Bacterial dihydrofolate reductase is the enzyme that reduces dihydrofolate to tetrahydrofolate. The site considered here consists mostly of loops, where prolines and alanines offer small nonpolar surfaces among backbone groups, aspartates and arginines.

Target sequence: MSLVFHDESRSRPPGVEIEGHAIVSADGNISEADGTMPKALMNEADWALFQSALDRAAIVVLGRLGHQAHPNPGRRRLVLTGSVVGLVADPADPLAWCWNPATLAFEDVLERLEIAAGTVAVTGGTRVFDHFLGIGYDRFALSTATKVLIPDGRPCFTSDRPEPVLERHGLVSEGGRLIDAVNDVTAALWTRRHAAGTV

The starting binder, a 75-residue miniprotein: MTPEERFKLIQREYKREAKRLGLTFAEFVARLREYAEKHLEVVDGKQYYRFPDGRLLLLSKASMSLMKAVVSDLD

Predicted structure:
């Protein structure tokens, strides 16, 4: 028998879009090696854009360190961790769940949580960003702090600098804009290609 | 009030009501989650809770109203 029972036919509900959010240093890092974010990367203009996007999200996806650092009150959260089996509700937070992606597919999570539409906001860290490359981003908000270097830091994506990774995964930049002239921070939205004739 | 201070305030209120109702904190949180899941409405990709008094509140503004609604159901 040659039939393989992979869930290749399972797909994300058509109303659900995956949106990544990261601020990176000039050398492409999202944090120090230990996972802490240096103050130089904590930009107020980027933070404001980010918080607005999270308030619109159906669910925020993040790792344990980010979850512990910023509680995100009033937002649904999906915390990626290898320390649970499947999907486990947080007994201390009615809006948080822990998910082990090795044991339960993201499409099953969406079905279990009854998410059929809206934005899934992916906020890092590196392993979380990498995982959602395989699922597929519909857009990615990438801010760059061009004056900041984080030697030996954690990258946005493991395989390469953010821009070539996003390009290889079918996204194009709509052009960056300067959001903080004093600190030289730019923000660029990466999206799937538009239909010809839009502009 | 910072988001961290607000989160701690919400947690403190949830713990106080759980204790008054004779529930563990985890049991009360489970009731809150169950209510929230049943009353969720999505409008223009944004998530809201519909309350018995007819209000439609964004999730980010609804933590105390959610608590009050669940307490009302359990009392």
């Amino acid at each position: 028998m040659s039939l393989v029972f992979h869930d290749e036919s399972r797909s994300r509900p058509p109303g659900v879009e995956i949106e990544g959010h990261a601020i990176v240093s000039a050398d492409g890092n999202i944090s120090e090696a230990d996972g802490t974010m240096p103050k130089a990367l904590m930009n107020e203009a980027d933070w404001a854009l980010f918080q607005s996007a999270l308030d619109r999200a159906a669910i925020v996806v993040l790792g344990r360190l980010g979850h512990q650092a910023h509680p995100n009150p009033g937002r649904r959260r999906l915390v990626l961790t290898g320390s649970v089996v499947g999907l486990v509700a947080d007994p201390a937070d009615p809006l948080a769940w822990c998910w082990n992606p090795a044991t339960l597919a993201f499409e099953d999570v969406l079905e279990r949580l009854e998410i059929a539409a809206g934005t899934v906001a992916v906020t890092g860290g590196t392993r979380v960003f990498d995982h959602f490359l395989g699922i597929g981003y519909d857009r990615f908000a990438l801010s760059t702090a061009t004056k900041v270097l984080i030697p030996d830091g954690r990258p946005c994506f493991t395989s390469d600098r953010p821009e070539p990774v996003l390009e290889r995964h079918g996204l194009v930049s709509e052009g960056g804009r300067l959001i903080d002239a004093v600190n030289d921070v730019t923000a660029a939205l990466w999206t799937r290609r538009h239909a010809a004739g839009t502009v | 009030m910072t988001p961290e201070e607000r989160f701690k305030l919400i947690q403190r209120e949830y713990k106080r009501e759980a204790k008054r109702l004779g529930l563990t904190f985890a049991e009360f949180v489970a009731r809150l989650r169950e209510y929230a899941e049943k009353h969720l409405e999505v409008v223009d990709g944004k998530q809201y809770y519909r309350f018995p008094d007819g209000r439609l509140l964004l999730l980010s503004k609804a933590s105390m109203s959610l608590m009050k609604a669940v307490v009302s159901d359990l009392d």

All structures and binding outcomes here are computed, and none rests on experiment.

In the starting model, the binder's first two helices meet the target loops around Pro73 and Pro94. Its second strand and third helix lie against target Arg56, Ala58, Gly74 and Arg76. Each mutant is made from the incumbent, the best design so far, and compared with it.

The first mutant has phenylalanine in place of Pro3 and glutamate in place of Leu59, and is predicted to bind far more weakly than the incumbent. Originally, Pro3 in the first helix grazes target Pro73, and Leu59 in the third rests against target Arg76. The mutant has no reliable pose, and neither replacement can be blamed alone. Both are dropped.

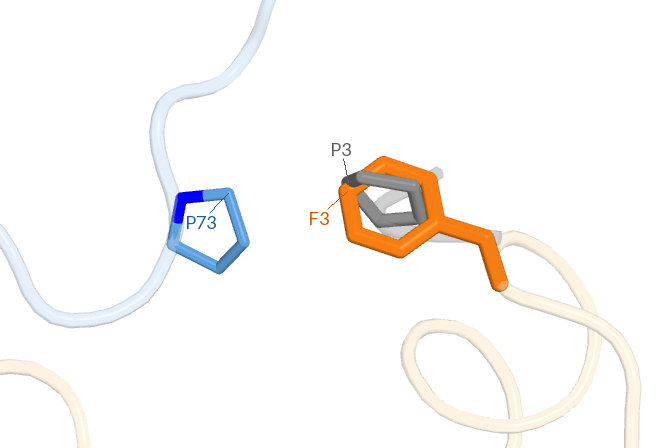
Phenylalanine in place of Pro3, overlaid on the incumbent's pose near target Pro73, with the old side chain gray, the new orange and the target blue. Each close-up shows one of several predicted models, with close polar atoms joined by dashes; the discussion ignores those that don't recur across predictions.

With threonine in place of Glu4 and asparagine in place of Leu32, the modelled interaction is greatly weakened. Glu4 only brushes target Pro71, whereas Leu32, in the second helix, lies against target Pro94. A polar amide may be a poor partner for that ring, but the pair yields no dependable pose to show it and is discarded.

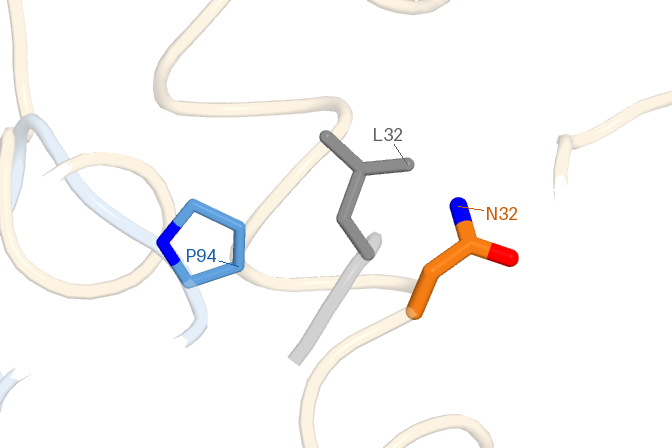
Asparagine in place of Leu32, overlaid on the incumbent's pose near target Pro94.

Leucine in place of Gln47 is expected to make the binder hold less tightly. From the second strand, the glutamine touches target Ala58 and hydrogen-bonds to target Arg76. Leucine cannot make that bond, a plausible cause of the loss, although its own placement is uncertain. The incumbent stands.

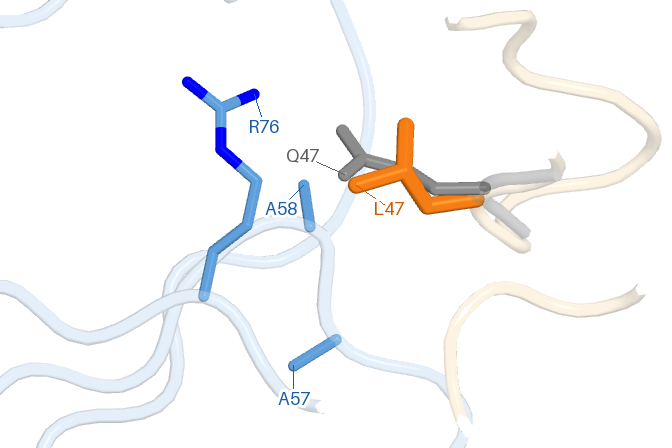
Leucine in place of Gln47, with target Ala57, Ala58 and Arg76.

A mutant with glutamine in place of Glu4 and tyrosine in place of Phe25 is predicted to bind about as strongly as the incumbent. Gln4 settles against target Pro71, and binder Arg6 against target Pro73. In the second helix, Tyr25 keeps the contact with target Ala92 and adds a hydrogen bond to its backbone, but binder Gln11 loses its own bond there. The changes appear to cancel, and neither replacement is kept.

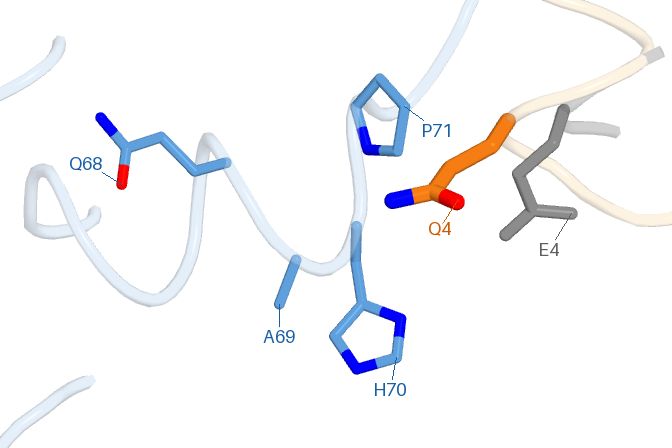
Glutamine in place of Glu4, with target Gln68, Ala69, His70 and Pro71.

With tyrosine in place of Phe7, the computed interaction is greatly strengthened. The ring, on the first helix, still lies against target Pro71 and Pro73, but the side chain now also reaches target Asp93 and hydrogen-bonds to it. Binder Glu4 gains a bond to target His70 as well. The added hydroxyl probably helps by letting one residue tie both loops to the binder. This mutant becomes the incumbent.

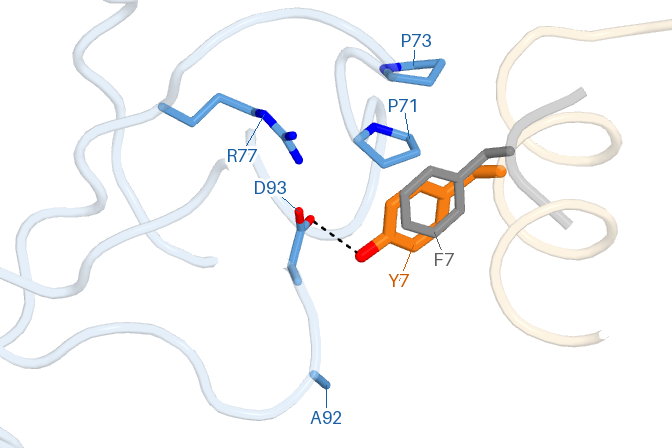
Tyrosine in place of Phe7, with target Pro71, Pro73 and Asp93.

Isoleucine in place of Arg33, together with tryptophan in place of Gln47, makes the predicted hold far looser. Arg33, on the second helix, lies against target Ala89, Pro94 and Trp97 and bonds to the backbone of target Asp90 and Asp93. In the incumbent, Gln47 bonds to target Arg76 and the backbone of target Ala57 and Ala58. The new side chains are unlikely to reproduce these networks, and no credible pose emerges. Both are rejected.

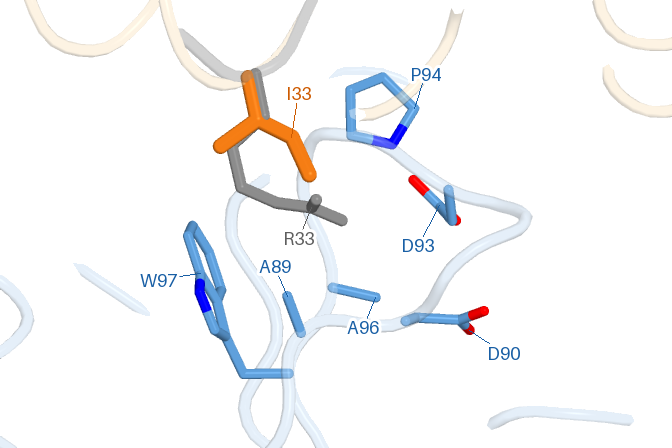
Isoleucine in place of Arg33, overlaid on the incumbent's pose near target Asp90, Asp93 and Trp97.

The mutant with glutamate in place of Arg33 is predicted to bind far more weakly. It cannot be placed with confidence, but it shows that a change here is damaging on its own. Glutamate is shorter, cannot donate arginine's hydrogen bonds, and would bring negative charge toward target Asp90 and Asp93. Arginine stays.

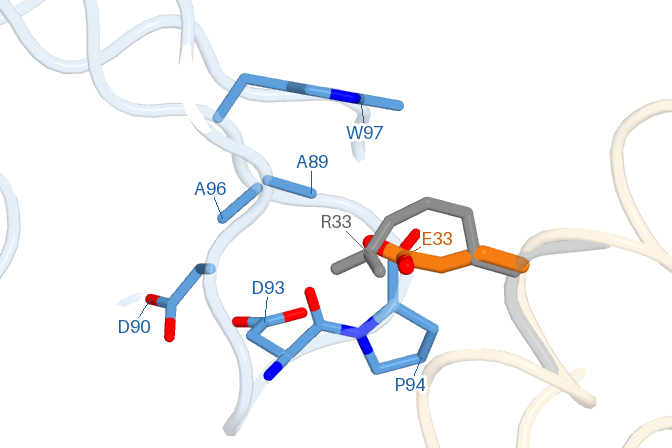
Glutamate in place of Arg33, overlaid on the incumbent's pose near target Asp90, Asp93 and Trp97.

With aspartate in place of Glu4 and serine in place of Phe25, the modelled interaction is weakened. Asp4 loses the bond to target His70 and only skims target Pro71. Ser25 gives up the ring's contact with target Ala92 and scarcely reaches target Pro91. Both side chains seem too short, though their effects cannot be separated, and neither is retained.

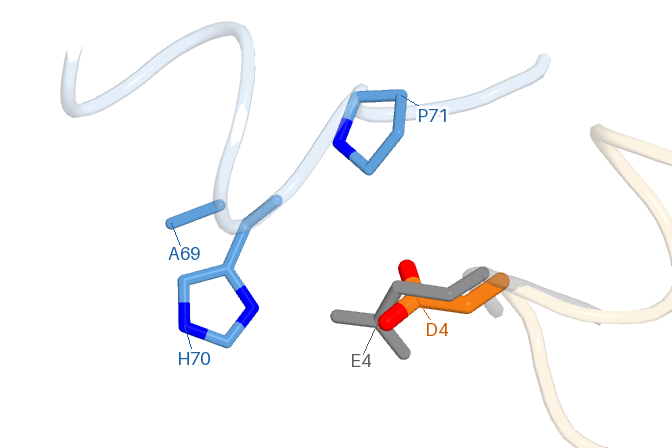
Aspartate in place of Glu4, with target Ala69, His70 and Pro71.

Valine in place of Lys46 is expected to tighten the binder's hold. The lysine, on the second strand, has no stable partner in the incumbent, whereas valine rests against target Arg56. Valine suits a strand and removes a positive charge near that arginine, and either effect could contribute. Binder Tyr7 loses its packing against target Asp93, and binder Gln47 its bond to target Ala57, yet this mutant becomes the incumbent.

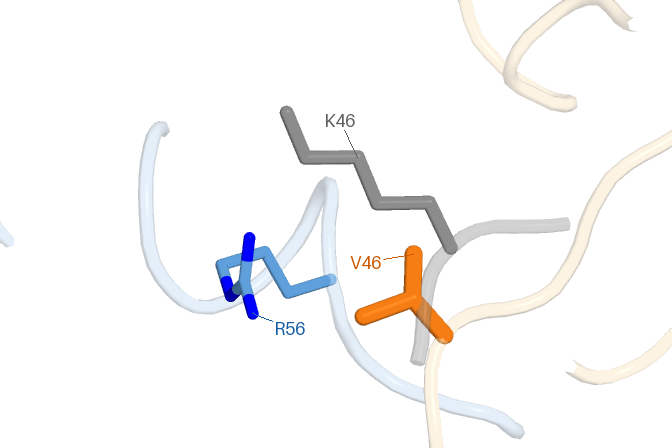
Valine in place of Lys46, with target Arg56.

A mutant with arginine in place of Glu4 and alanine in place of Leu74 is predicted to bind more weakly. Arg4 trades the contacts with target His70 and Pro71 for a bond to the backbone of target Ala69. This may be a poor exchange, although binder position 74, which has no lasting target contact in either form, could act through the third helix's stability. Both replacements are set aside.

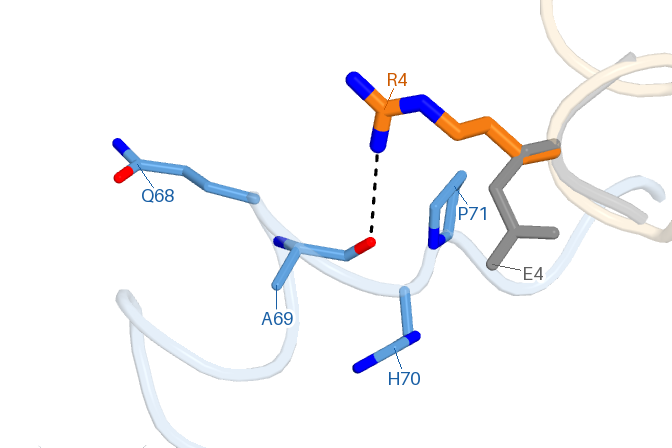
Arginine in place of Glu4, with target Ala69, His70 and Pro71.

With methionine in place of Ser60, the computed interaction is greatly weakened. The incumbent's serine, in the third helix, hydrogen-bonds to target Asp55. Methionine merely leans on that aspartate, while its backbone bonds to that of target Gly74. A carboxylate is probably better served by a small hydroxyl than by a long nonpolar chain, and serine remains.

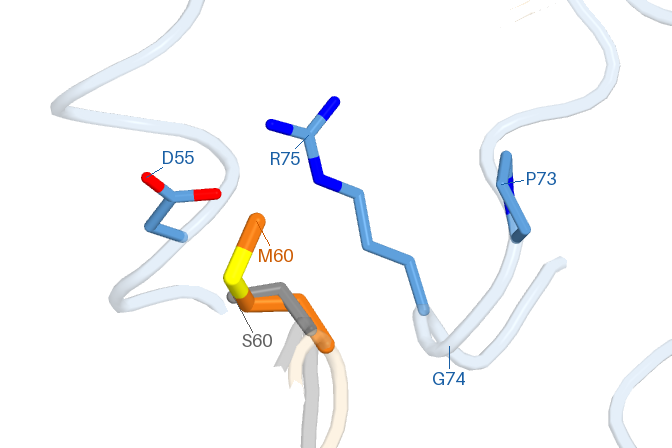
Methionine in place of Ser60, with target Asp55, Pro73, Gly74 and Arg75.

Serine in place of Ala36 loosens the predicted hold. Either residue, on the second helix, makes only glancing contact with target Leu95, so the local contacts do not explain the result. Elsewhere, binder Glu4 loses its packing against target Pro71, and binder Arg33 against target Trp97, suggesting a small shift in seating. Alanine is kept.

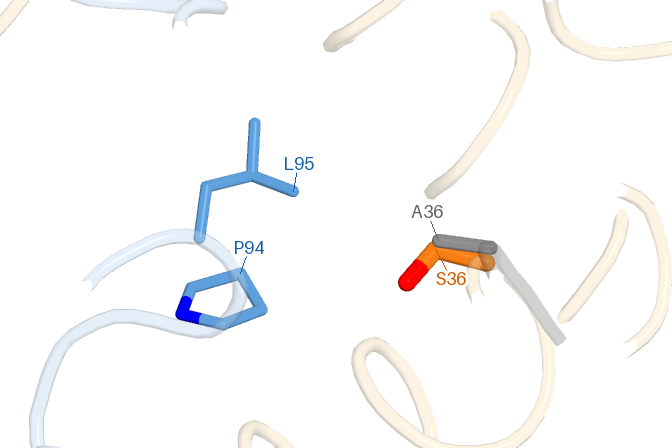
Serine in place of Ala36, with target Pro94 and Leu95.

The mutant with leucine in place of Ile10 is predicted to bind about as well as the incumbent. Isoleucine, on the first helix, just reaches target Pro73, and leucine has no persistent contact. So marginal a touch apparently matters little, and the incumbent is unchanged.

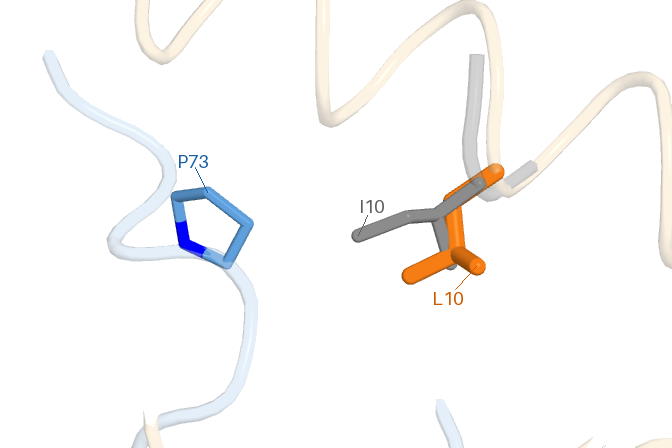
Leucine in place of Ile10, with target Pro73.

With isoleucine in place of Pro3 and valine in place of Leu32, the modelled interaction is greatly weakened. Ile3 keeps the proline's contact with target Pro73 and adds target Trp47, while Val32 still meets target Pro94. Binder Glu4 slips off target Pro71, but the contacts hardly account for so large a loss. Either replacement might disturb its helix, and neither is carried forward.

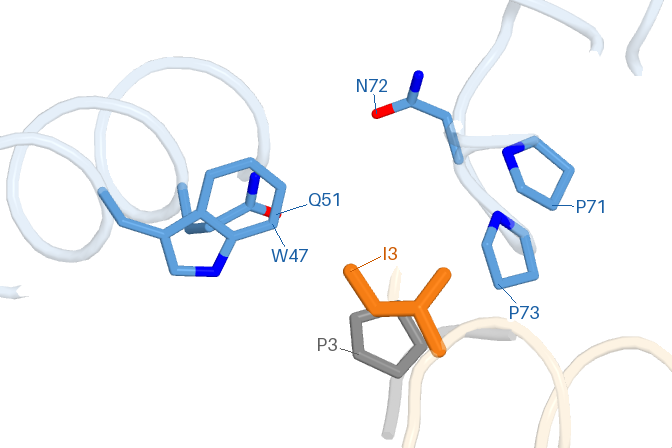
Isoleucine in place of Pro3, with target Trp47, Pro71 and Pro73.

Asparagine in place of Gln47, together with glutamine in place of Leu59, makes the predicted hold far tighter. Where the incumbent's Gln47 simply rests against target Ala58, Asn47 hydrogen-bonds to its backbone. Gln59 gives up leucine's packing against target Arg76 and only skirts target Gly74, Arg76 and Leu95, while binder Lys61 gains a salt bridge with target Asp55. The new polar pairings may explain the gain, but neither replacement can be credited alone. Both are adopted.

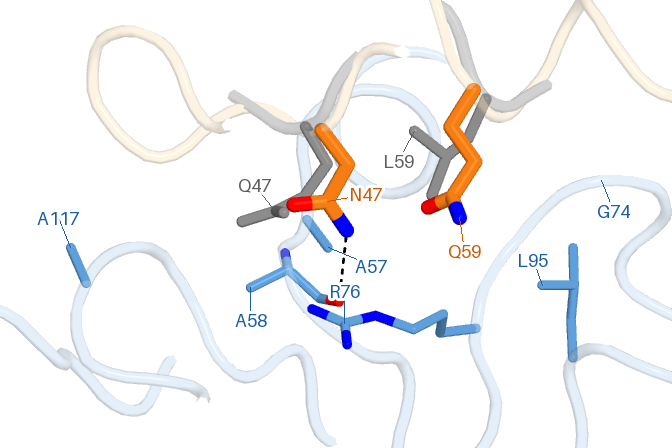
Asparagine in place of Gln47 and glutamine in place of Leu59, with target Ala58, Gly74, Arg76 and Leu95.

A mutant with serine in place of Arg33 and leucine in place of Ser60 is predicted to bind far more weakly. No trustworthy pose results. Serine is presumably too short for arginine's bonds to the backbone of target Asp90 and Asp93, and leucine lacks the hydroxyl that pairs with target Asp55. The incumbent stands.

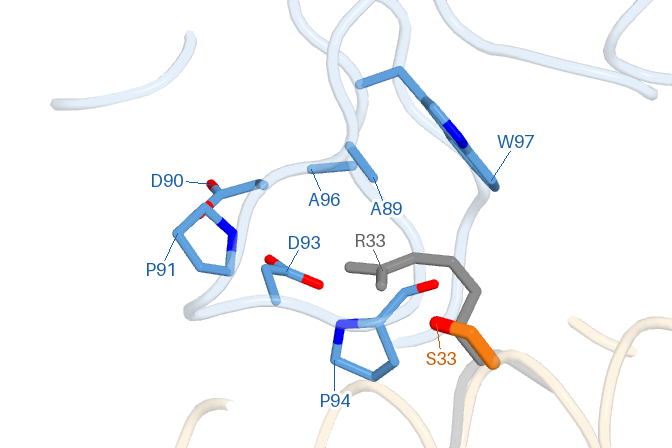
Serine in place of Arg33, overlaid on the incumbent's pose near target Asp90, Asp93, Pro94 and Trp97.

The best design overall carries Tyr7, Val46, Asn47 and Gln59. Its interface is modelled with confidence, and it is predicted to bind far better than the start.

Its sequence: MTPEERYKLIQREYKREAKRLGLTFAEFVARLREYAEKHLEVVDGVNYYRFPDGRLLLQSKASMSLMKAVVSDLD

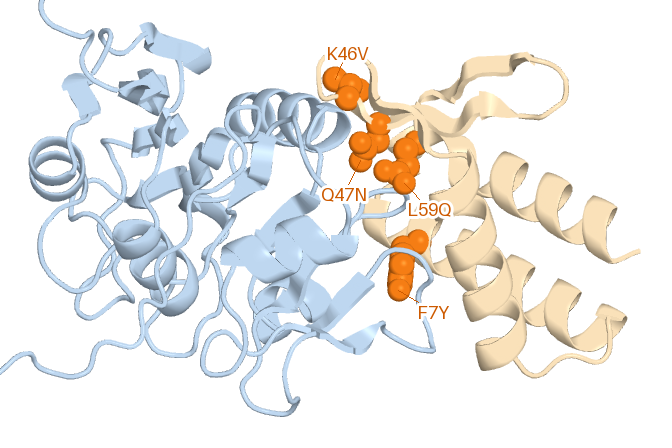
The final complex, with the target pale blue, the binder pale orange and the side chains that differ from the start as orange spheres.

The predictions favor a binder that covers the target's loop prolines and hydrogen-bonds to the polar groups beside them. On the first helix, Tyr7 does this across target Pro71, Pro73 and Asp93, supported by a glutamate at position 4 that reaches target His70. On the second, Arg33 bonds to the backbone of the target's Asp90 to Pro94 loop, while nonpolar Phe25, Val29 and Leu32 cover its surface. The rest of the binder fares best with valine at 46 against target Arg56, asparagine at 47 in combination with glutamine at 59, and Ser60 and Lys61 facing target Asp55.

On the binder, the predictions disfavor reversing the charge at 33, serine at 36, leucine at 47 and nonpolar bulk at 60. Shortening the side chains at 4, 25 or 32, or replacing Pro3, also looks unfavorable, although that evidence comes only from paired replacements.